# An antibody Fv against a DUF3263 protein

Our starting design is an antibody Fv whose loops wrap around a tryptophan-rich helix of its target, a DUF3263 domain-containing protein from an Acidimicrobiia bacterium. Every structure and binding effect here is computed, not measured.

Target: MLTSLERSLLDFERWWWWLPGPKDRDIQVAFGFGAAHYYRLMRGLLDEPAAFAYDPLTVLRLRRVRERVAGSAARKVGDLR

Starting design: VH: QVQLVQSGAEVKKPGSSVKVSCKASGGSISNGLISWVRQAPGQGLEWMGWIYAYYGLANYAQKFQGRVIITADESSNTAYMELNSLKSEDTAVYYCAKTEGYRDDGEYRPGAGPFPIWGQGTMVTVSS VL: DIVLTQTPLSLPVSLGDQASISCRSSQSVLSFLGTTFVHWYLQKPGQSPKLLIYKVSNRESGVPDRFSGSGSGTDFTLKISRVEAEDLGVYFCSQMTMPLEFTFGAGTKLELK

Here is the predicted structure of the unmutated complex.
């Protein structure tokens, strides 16, 4: 039950993780909107059962990134370069 | 510079298991992927799977799913590949290989899939 | 299920010759934001594979400029402008697919006539 945009967000994460970046520029190129909006959409998506069903490896990775970022919250919030 | 040193050659019987180690020095196994690639005598390279130790994520080639387990121990800076239910066609040299990773504020990201760093290989012979 | 087909499987040469090795993918190799994940390795007898070319055309540090890579879509090529004795061995192409799997070609043996 993922929207077309939600699938595109997960597909971007699947590929982008392997590229040097910078992520904010690449988000703008891929979607036409900024990184703050992108991360807001991703936060809403990450715990959806449909997201896990669509791409379990990417979703597991992003959840583990969130766990490590929570342990480092004072330094950087949700922004990966 | 990063180096990978593998455990020594092994001779195994069909039906048994083998566990090969791959110890990194000069860098962390958490900085990039560790892949396992095998080469049967006179044959080409066959990718078996990878582990990304930093997040505890592993992925396996379809052919080996259910028979291979790839693990890592960050405290000893060592990756392992265990292959179960050995058959004679599993006779091969087993290599570990590592990507260069990117580091981004407390997070490692693996590089895009070239393997610039290889272990010396471990010969595993499966015979009756 | 992507297959990489290398041709030729054996390439006899004289030193100083130009050599060309082909790698064809059974499906178009994905390109993401202008990046194609096709790589080339050389394995000399008794040694581990060694990275030569990454992402189609980039030479790894220390690789001589007589090695060049090119290609797009399904067809990729490694060229050696003047073969030297140290270049002899087996060349493998490889690619990455999603979800994060790797495939190798069968190899091309570069050997003296």
């Amino acid at each position: 039950m993922l929207t077309s945009l939600e699938r595109s967000l997960l597909d971007f994460e699947r590929w982008w993780w392997w590229l040097p970046g910078p992520k904010d520029r690449d988000i703008q190129v891929a979607f036409g909107f900024g990184a703050a909006h992108y991360y807001r959409l991703m936060r809403g998506l990450l715990d959806e059962p449909a997201a896990f069903a669509y791409d379990p490896l990417t979703v597991l990775r992003l959840r583990r990134v969130r766990e490590r970022v929570a342990g480092s919250a004072a330094r950087k919030v949700g922004d990966l370069r | 510079q990063v180096q990978l040193v593998q455990s020594g050659a092994e001779v195994k019987k069909p039906g048994s298991s083998v566990k090969v180690s791959c110890k990194a020095s000069g860098g962390s196994i958490s900085n990039g992927l560790i892949s396992w690639v095998r080469q049967a005598p006179g044959q080409g390279l066959e990718w078996m799977g990878w582990i990304y130790a930093y997040y505890g994520l592993a992925n396996y080639a379809q052919k080996f799913q259910g028979r291979v387990i790839i693990t890592a121990d960050e405290s000893s800076n060592t990756a392992y590949m265990e292959l179960n239910s050995l058959k004679s066609e599993d006779t091969a040299v087993y290599y570990c290989a590592k990507t260069e990773g990117y580091r981004d504020d407390g997070e490692y990201r693996p590089g895009a899939g070239p393997f610039p760093i290889w272990g010396q290989g471990t010969m595993v012979t499966v015979s009756s | 299920d992507i297959v990489l087909t290398q041709t030729p499987l054996s390439l006899p040469v004289s030193l100083g010759d130009q050599a060309s090795i082909s790698c064809r993918s059974s499906q178009s190799v994905l390109s993401f934001l202008g990046t194609t994940f096709v790589h080339w390795y050389l394995q000399k007898p008794g040694q581990s594979p060694k990275l030569l070319i990454y992402k189609v055309s980039n030479r790894e540090s220390g690789v001589p400029d007589r090695f060049s890579g090119s290609g797009s879509g399904t067809d990729f090529t490694l060229k050696i402008s003047r073969v030297e004795a140290e270049d002899l061995g087996v060349y493998f192409c490889s690619q990455m697919t999603m979800p994060l799997e790797f495939t190798f070609g069968a190899g091309t043996k570069l050997e003296l006539k």

HC and LC mark the binder's heavy and light chains, numbered sequentially rather than by an antibody scheme.

The light chain covers target Trp15, Trp18 and Leu19 with mostly hydrophobic side chains. From the third heavy loop, HC Arg109 and HC Pro110 meet the stretch from target Trp16 to Leu19. The second heavy loop reaches another helical surface, running from target Leu57 to Arg68.

## Round 1

Basically, leucine in place of HC Tyr102 pushes predicted binding nowhere, so we keep the starting design. The tyrosine, in the third heavy loop, rests on target Pro20, while leucine finds no lasting partner. Elsewhere, the light chain gains contacts with target Trp15 and Trp18, and the second heavy loop loses some with target Arg64 and Arg68. These shifts may cancel.

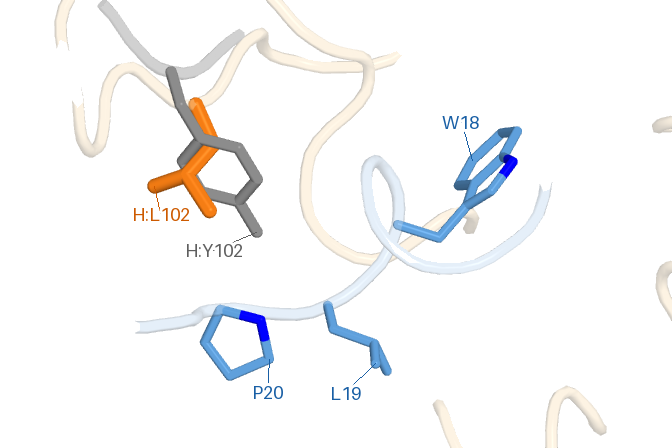
Leucine (orange) in place of HC Tyr102 (gray), with target Trp18, Leu19 and Pro20 (blue). These views use one predicted model apiece and draw its polar contacts as dashes; the text follows the consensus of the predictions, so the two can differ.

## Round 2

Against the running best, methionine in place of HC Leu57 with proline in place of HC Gly111 likely ties on predicted binding, and neither is kept. The leucine lies against target Leu57, Arg61 and Arg64, and the glycine grazes target Trp18. The variant cannot be placed reliably, so its contacts cannot explain the tie.

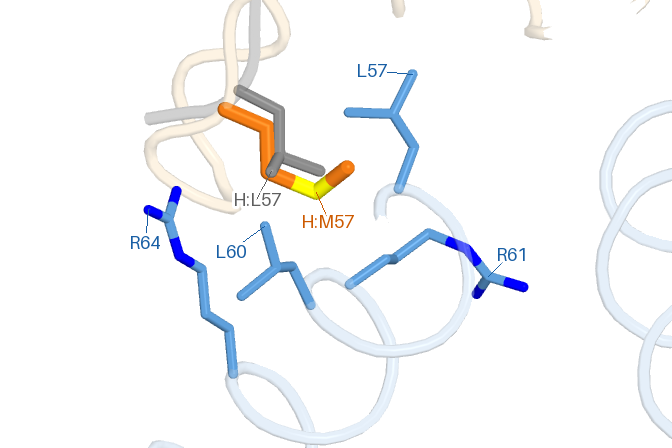
Methionine in place of HC Leu57, with target Leu57, Leu60, Arg61 and Arg64.

## Round 3

We check aspartate in place of HC Arg109, tryptophan in place of LC Phe32 and tyrosine in place of LC Met98; the prediction looks like a downgrade. The arginine lies along target Trp16 and Trp17 and hydrogen-bonds to the backbone of target Trp17 and Leu19. The phenylalanine nestles among target Phe12, Trp15, Trp16 and Leu19, and the methionine meets target Arg14 and Trp15.

Aspartate's side chain cannot donate those hydrogen bonds, which may matter, but with three substitutions and an uncertain pose we cannot assign blame.

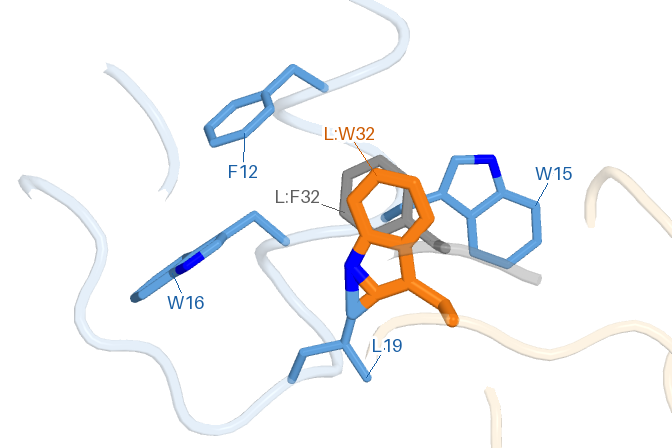
Tryptophan in place of LC Phe32, with target Phe12, Trp15, Trp16 and Leu19.

## Round 4

With asparagine in place of HC Asp105, methionine in place of HC Arg109 and isoleucine in place of LC Pro99, the modelled complex is less stable. The aspartate only brushes target Arg75 and Lys76, and the proline has no regular partner. That makes losing the arginine the natural suspect: methionine offers a long side chain without the hydrogen-bonding tip. We have no dependable pose to confirm it.

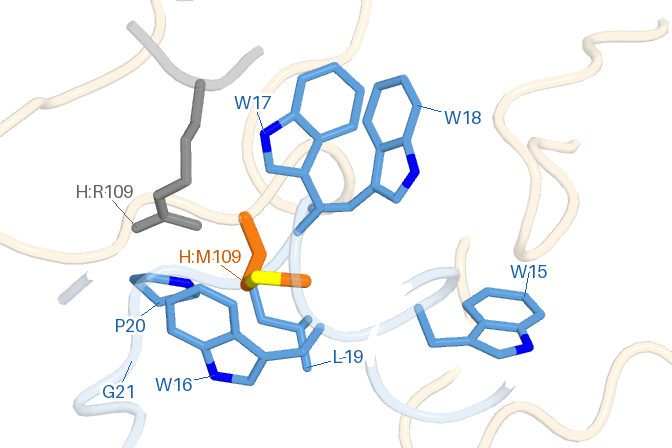
Methionine in place of HC Arg109, laid onto the earlier pose, with target Trp15 through Gly21.

## Round 5

With isoleucine in place of HC Glu107, serine in place of HC Arg109 and proline in place of LC Phe32, predicted binding is reduced. The glutamate touches target Val65, while the arginine and phenylalanine both lean on target Trp16. The new arrangement is unclear, but serine and proline are probably too small to cover the same aromatic surface.

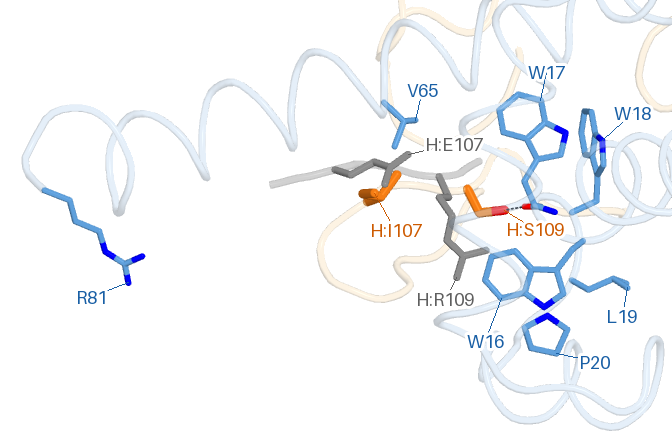
Serine in place of HC Arg109 and isoleucine in place of HC Glu107, with target Trp16 through Pro20 and Val65.

## Round 6

Phenylalanine in place of HC Tyr102, compared with the running best, produces roughly equivalent computed binding. Without its hydroxyl, the ring goes from resting on target Pro20 to skimming target Leu19 and Pro20. As in round 1, the starting design seems not to depend on this tyrosine.

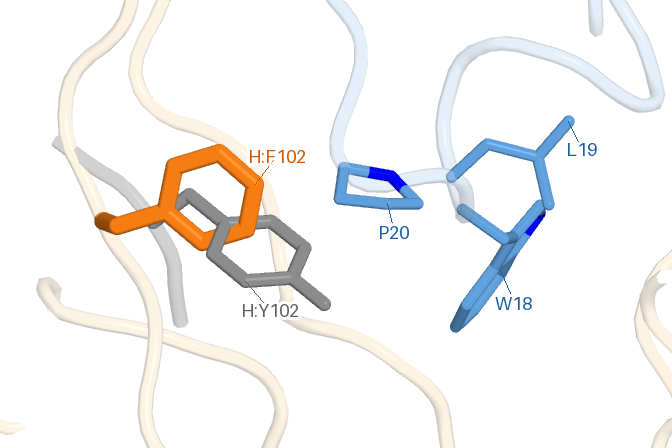
Phenylalanine in place of HC Tyr102, with target Trp18, Leu19 and Pro20.

## Round 7

Glutamate in place of HC Leu57, isoleucine in place of LC Met96 and tyrosine in place of LC Met98 basically leave predicted binding where it is. The glutamate trades leucine's packing for a salt bridge to target Arg64. The isoleucine loses methionine's contact with target Trp18, while the tyrosine stays on target Arg14 and Trp15.

The second heavy loop also gives up contacts with target Trp17 and Leu57 and a hydrogen bond to target Arg64. Perhaps the salt bridge offsets these losses. The starting design remains the running best.

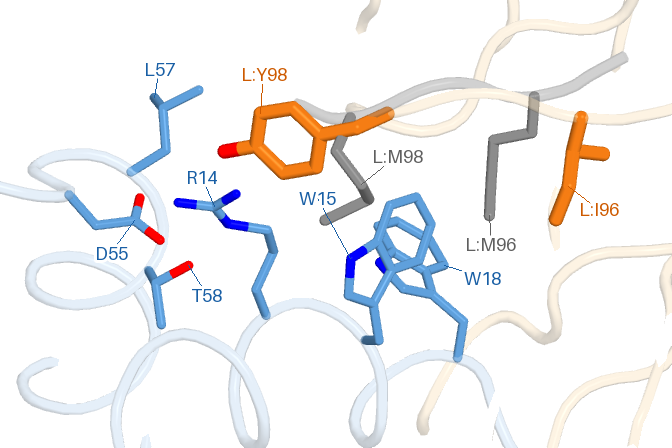
Tyrosine in place of LC Met98 and isoleucine in place of LC Met96, with target Arg14, Trp15 and Trp18.

## Round 8

Against the running best, alanine in place of HC Tyr102 with phenylalanine in place of LC Leu33 likely loses on predicted binding. The tyrosine meets target Pro20, and the leucine meets target Leu19 and Asp26. Removing bulk at one spot and adding it at another might spoil the fit around this target loop, though the variant's pose is unresolved.

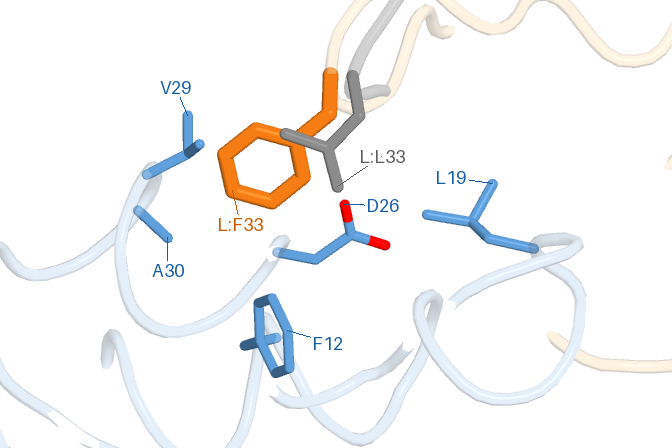
Phenylalanine in place of LC Leu33, with target Phe12, Leu19 and Asp26.

## Round 9

We check glutamine in place of LC Leu100 in silico; it looks like an upgrade, and becomes the running best. The leucine, in the third light loop, sits against target Trp18 and Leu57. Glutamine instead lies along target Arg14 and hydrogen-bonds to its backbone, suggesting that this spot suits a polar tip.

Target Trp18 also picks up packing from LC Phe37 and a hydrogen bond to its backbone from LC Lys55, while HC Tyr55 exchanges target Arg68 for Arg61.

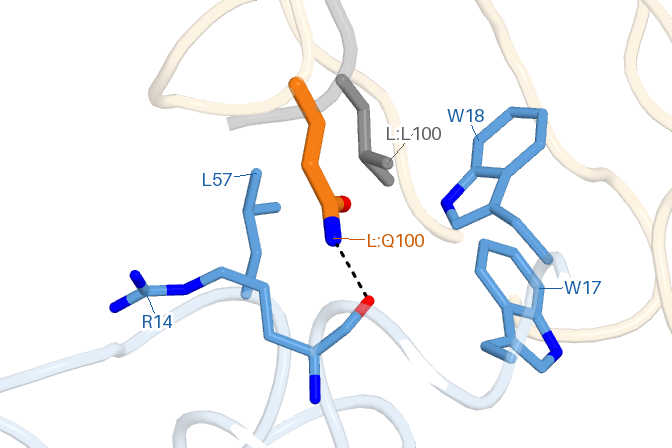
Glutamine in place of LC Leu100, with target Arg14, Trp17, Trp18 and Leu57.

## Round 10

With threonine in place of HC Arg109 and isoleucine in place of LC Thr35, the complex is predicted to be less stable. In the running best, the arginine covers target Trp16 and Trp17 and now bonds to the backbone of target Leu19 and Pro20. LC Thr35 touches target Leu19. No trustworthy pose emerges, but threonine presumably lacks the reach to do the arginine's job.

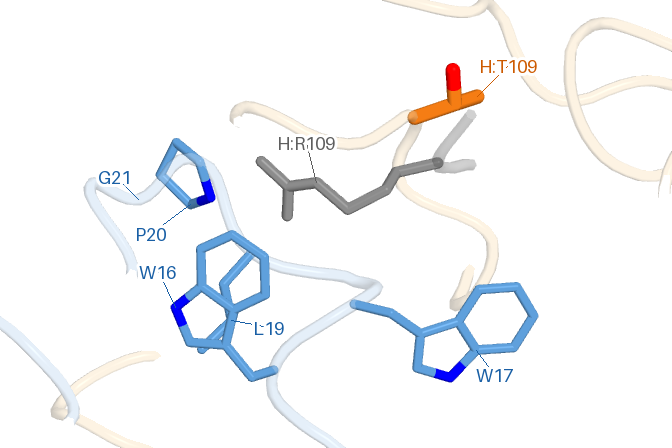
Threonine in place of HC Arg109, with target Trp16, Trp17, Leu19 and Pro20.

## Round 11

With phenylalanine in place of HC Glu107, expected binding is essentially unaltered. The glutamate at this stage forms a salt bridge with target Arg61, whereas the ring settles on target Val65 and Val69. Charge pairing and hydrophobic packing appear to be worth about the same here, and the glutamate stays.

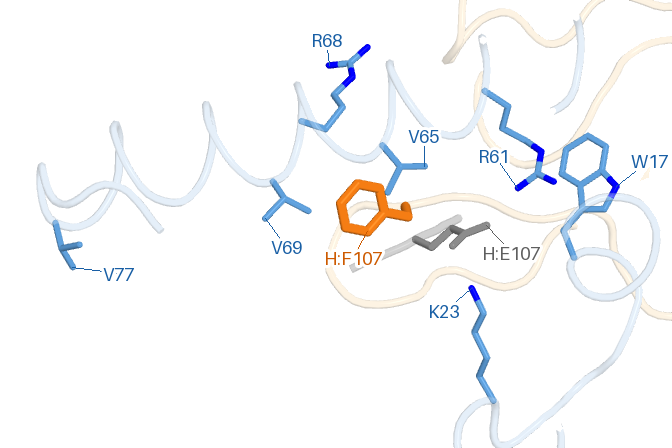
Phenylalanine in place of HC Glu107, with target Arg61, Val65 and Val69.

## Round 12

Tyrosine in place of both HC Gly106 and HC Gly111, compared with the running best, produces tighter predicted binding, and both are carried forward. The contacts hardly explain it. HC Tyr106 just grazes target Val65 and Val69, where glycine had no steady partner, and HC Tyr111 loses glycine's faint touch on target Trp18. Replacing flexible glycines might steady the third heavy loop, but that is conjecture.

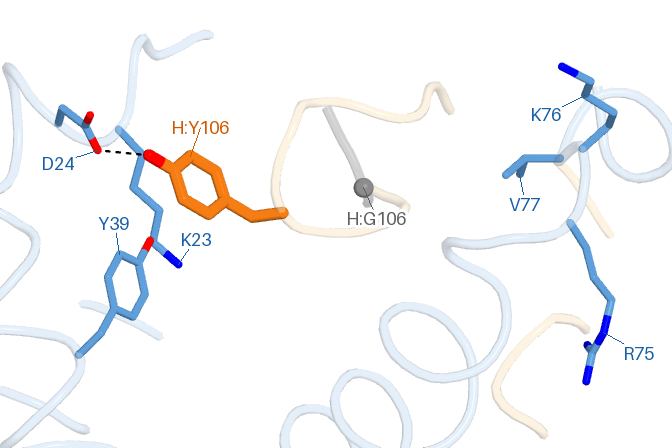
Tyrosine in place of HC Gly106, with target Lys23, Asp24, Tyr39 and Arg75 through Val77.

## Round 13

Basically, leucine in place of HC Tyr106, lysine in place of LC Met96 and leucine in place of LC Met98 push predicted binding sharply downward. The tyrosine makes little contact, but the methionines together cover target Arg14, Trp15 and Trp18. Burying lysine's charge there could be costly, although without a reliable pose we cannot separate that from the other substitutions.

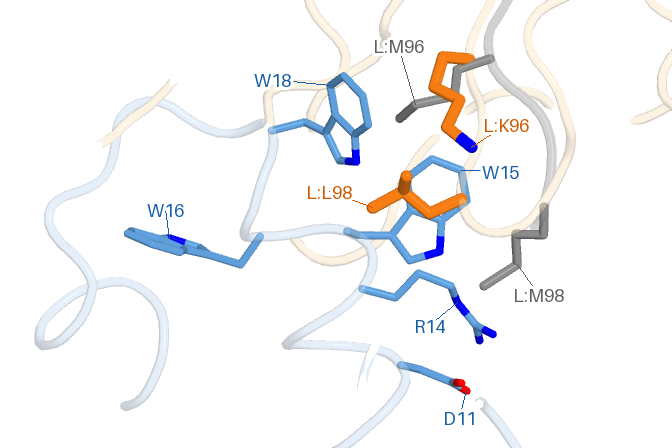
Leucine in place of LC Met98 and lysine in place of LC Met96, laid onto the earlier pose, with target Arg14, Trp15 and Trp18.

## Round 14

Against the running best, isoleucine in place of HC Tyr102 likely loses heavily on predicted binding. By now the tyrosine hydrogen-bonds to the backbone of target Leu19, and isoleucine merely brushes that residue and target Pro20. Contacts elsewhere with target Trp15, Trp16 and Trp17 drop away, while others form with target Trp18 and Arg68. Since leucine and phenylalanine are tolerated in the starting design, the cost probably depends on the surrounding residues.

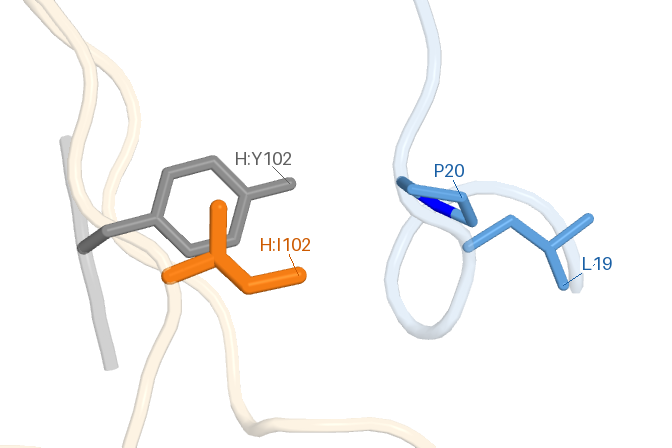
Isoleucine in place of HC Tyr102, with target Leu19 and Pro20.

## Round 15

We check serine in place of LC Phe102; computationally, it looks like a downgrade. The ring presses against target Trp18, and serine makes no lasting contact. LC Gln100 also lets go of target Arg14. New contacts from HC Glu107 to target Trp17 and from LC Pro99 to target Trp15 apparently cannot compensate.

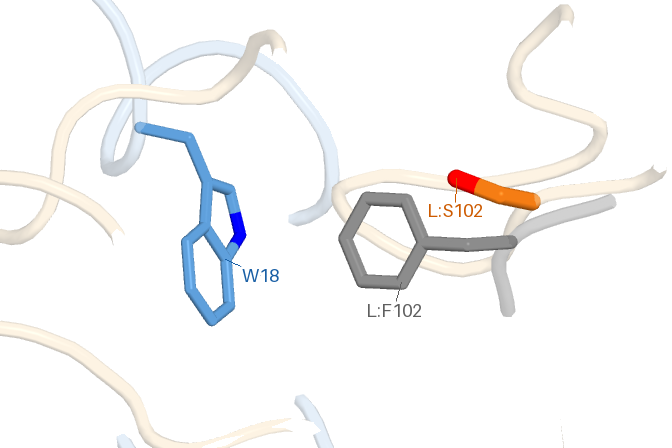
Serine in place of LC Phe102, with target Trp18.

## Round 16

With isoleucine in place of HC Tyr102, leucine in place of LC Met96 and serine in place of LC Pro99, the modelled complex is more stable, and we keep all three. The isoleucine gives up the bond to target Leu19, the leucine preserves packing against target Trp15 and Trp18, and the serine, like the proline, has no steady partner. LC Gln100 moves its hydrogen bond from target Arg14 to Trp18, HC Arg109 gains packing against target Pro20, and LC Met98 leaves target Arg14.

Notice that this same isoleucine, alone, is strongly unfavorable in round 14. The light-chain pair evidently outweighs or removes that cost, though we cannot say which member matters.

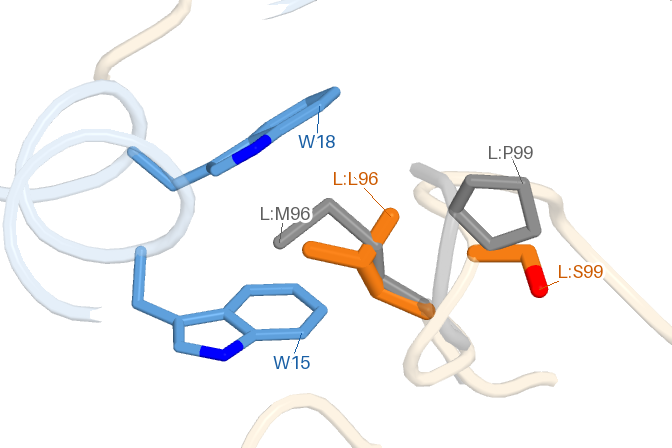
Leucine in place of LC Met96 and serine in place of LC Pro99, with target Trp15 and Trp18.

## Round 17

With proline in place of LC Leu30, predicted binding is enhanced, and the substitution is kept. Both side chains rest on target Trp15. Farther off, HC Leu33 gains target Trp17, HC Tyr55 trades target Trp17 and Arg61 for Arg68, and HC Arg109 loses its packing against target Pro20. These exchanges offer no clear explanation; proline may hold the first light loop in a suitable shape.

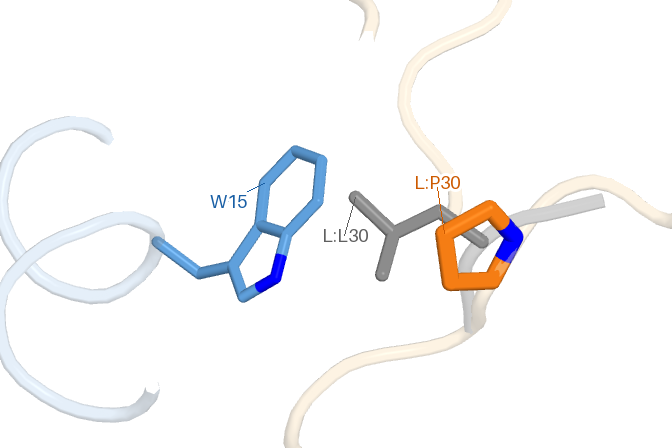
Proline in place of LC Leu30, with target Trp15.

## The resulting design

The design from round 17 is the best overall, and is predicted to bind far better than the start, with a confidently modelled interface. It carries HC Ile102, Tyr106 and Tyr111, and LC Pro30, Leu96, Ser99 and Gln100.

Final design: VH: QVQLVQSGAEVKKPGSSVKVSCKASGGSISNGLISWVRQAPGQGLEWMGWIYAYYGLANYAQKFQGRVIITADESSNTAYMELNSLKSEDTAVYYCAKTEGIRDDYEYRPYAGPFPIWGQGTMVTVSS VL: DIVLTQTPLSLPVSLGDQASISCRSSQSVPSFLGTTFVHWYLQKPGQSPKLLIYKVSNRESGVPDRFSGSGSGTDFTLKISRVEAEDLGVYFCSQLTMSQEFTFGAGTKLELK

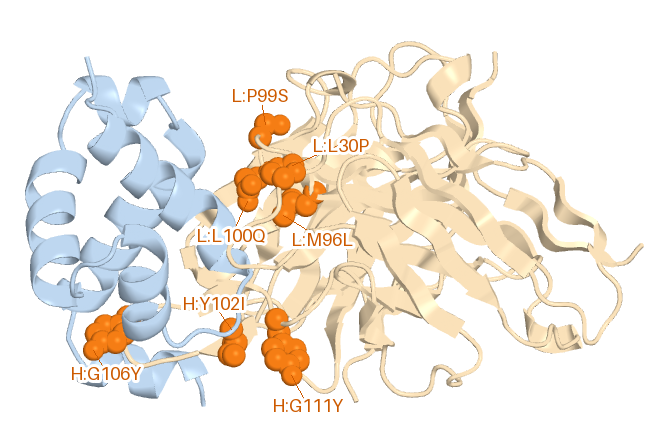
The final complex, with the target pale blue, the binder pale orange and side chains that differ from the start as orange spheres.

## What this target wants

The predictions favor hydrophobic cover for target Trp15 through Leu19: aromatic rings at LC 32, 37 and 102, and nonpolar side chains at LC 30, LC 96 and HC 110. Among these they favor well-placed hydrogen bonds, from glutamine at LC 100, lysine at LC 55 and arginine at HC 109. HC Tyr54 through Leu57 hold the target's arginine-rich helix with packing and backbone hydrogen bonds, and HC 107 accepts either glutamate or phenylalanine.

The predictions argue against shrinking LC Phe102 to serine and, less certainly, against a charge at LC 96. Every variant lacking HC Arg109 fares worse, though each carries other substitutions too. Finally, they favor isoleucine at HC 102 only alongside the accompanying changes in the third light loop, so avoid adopting it alone.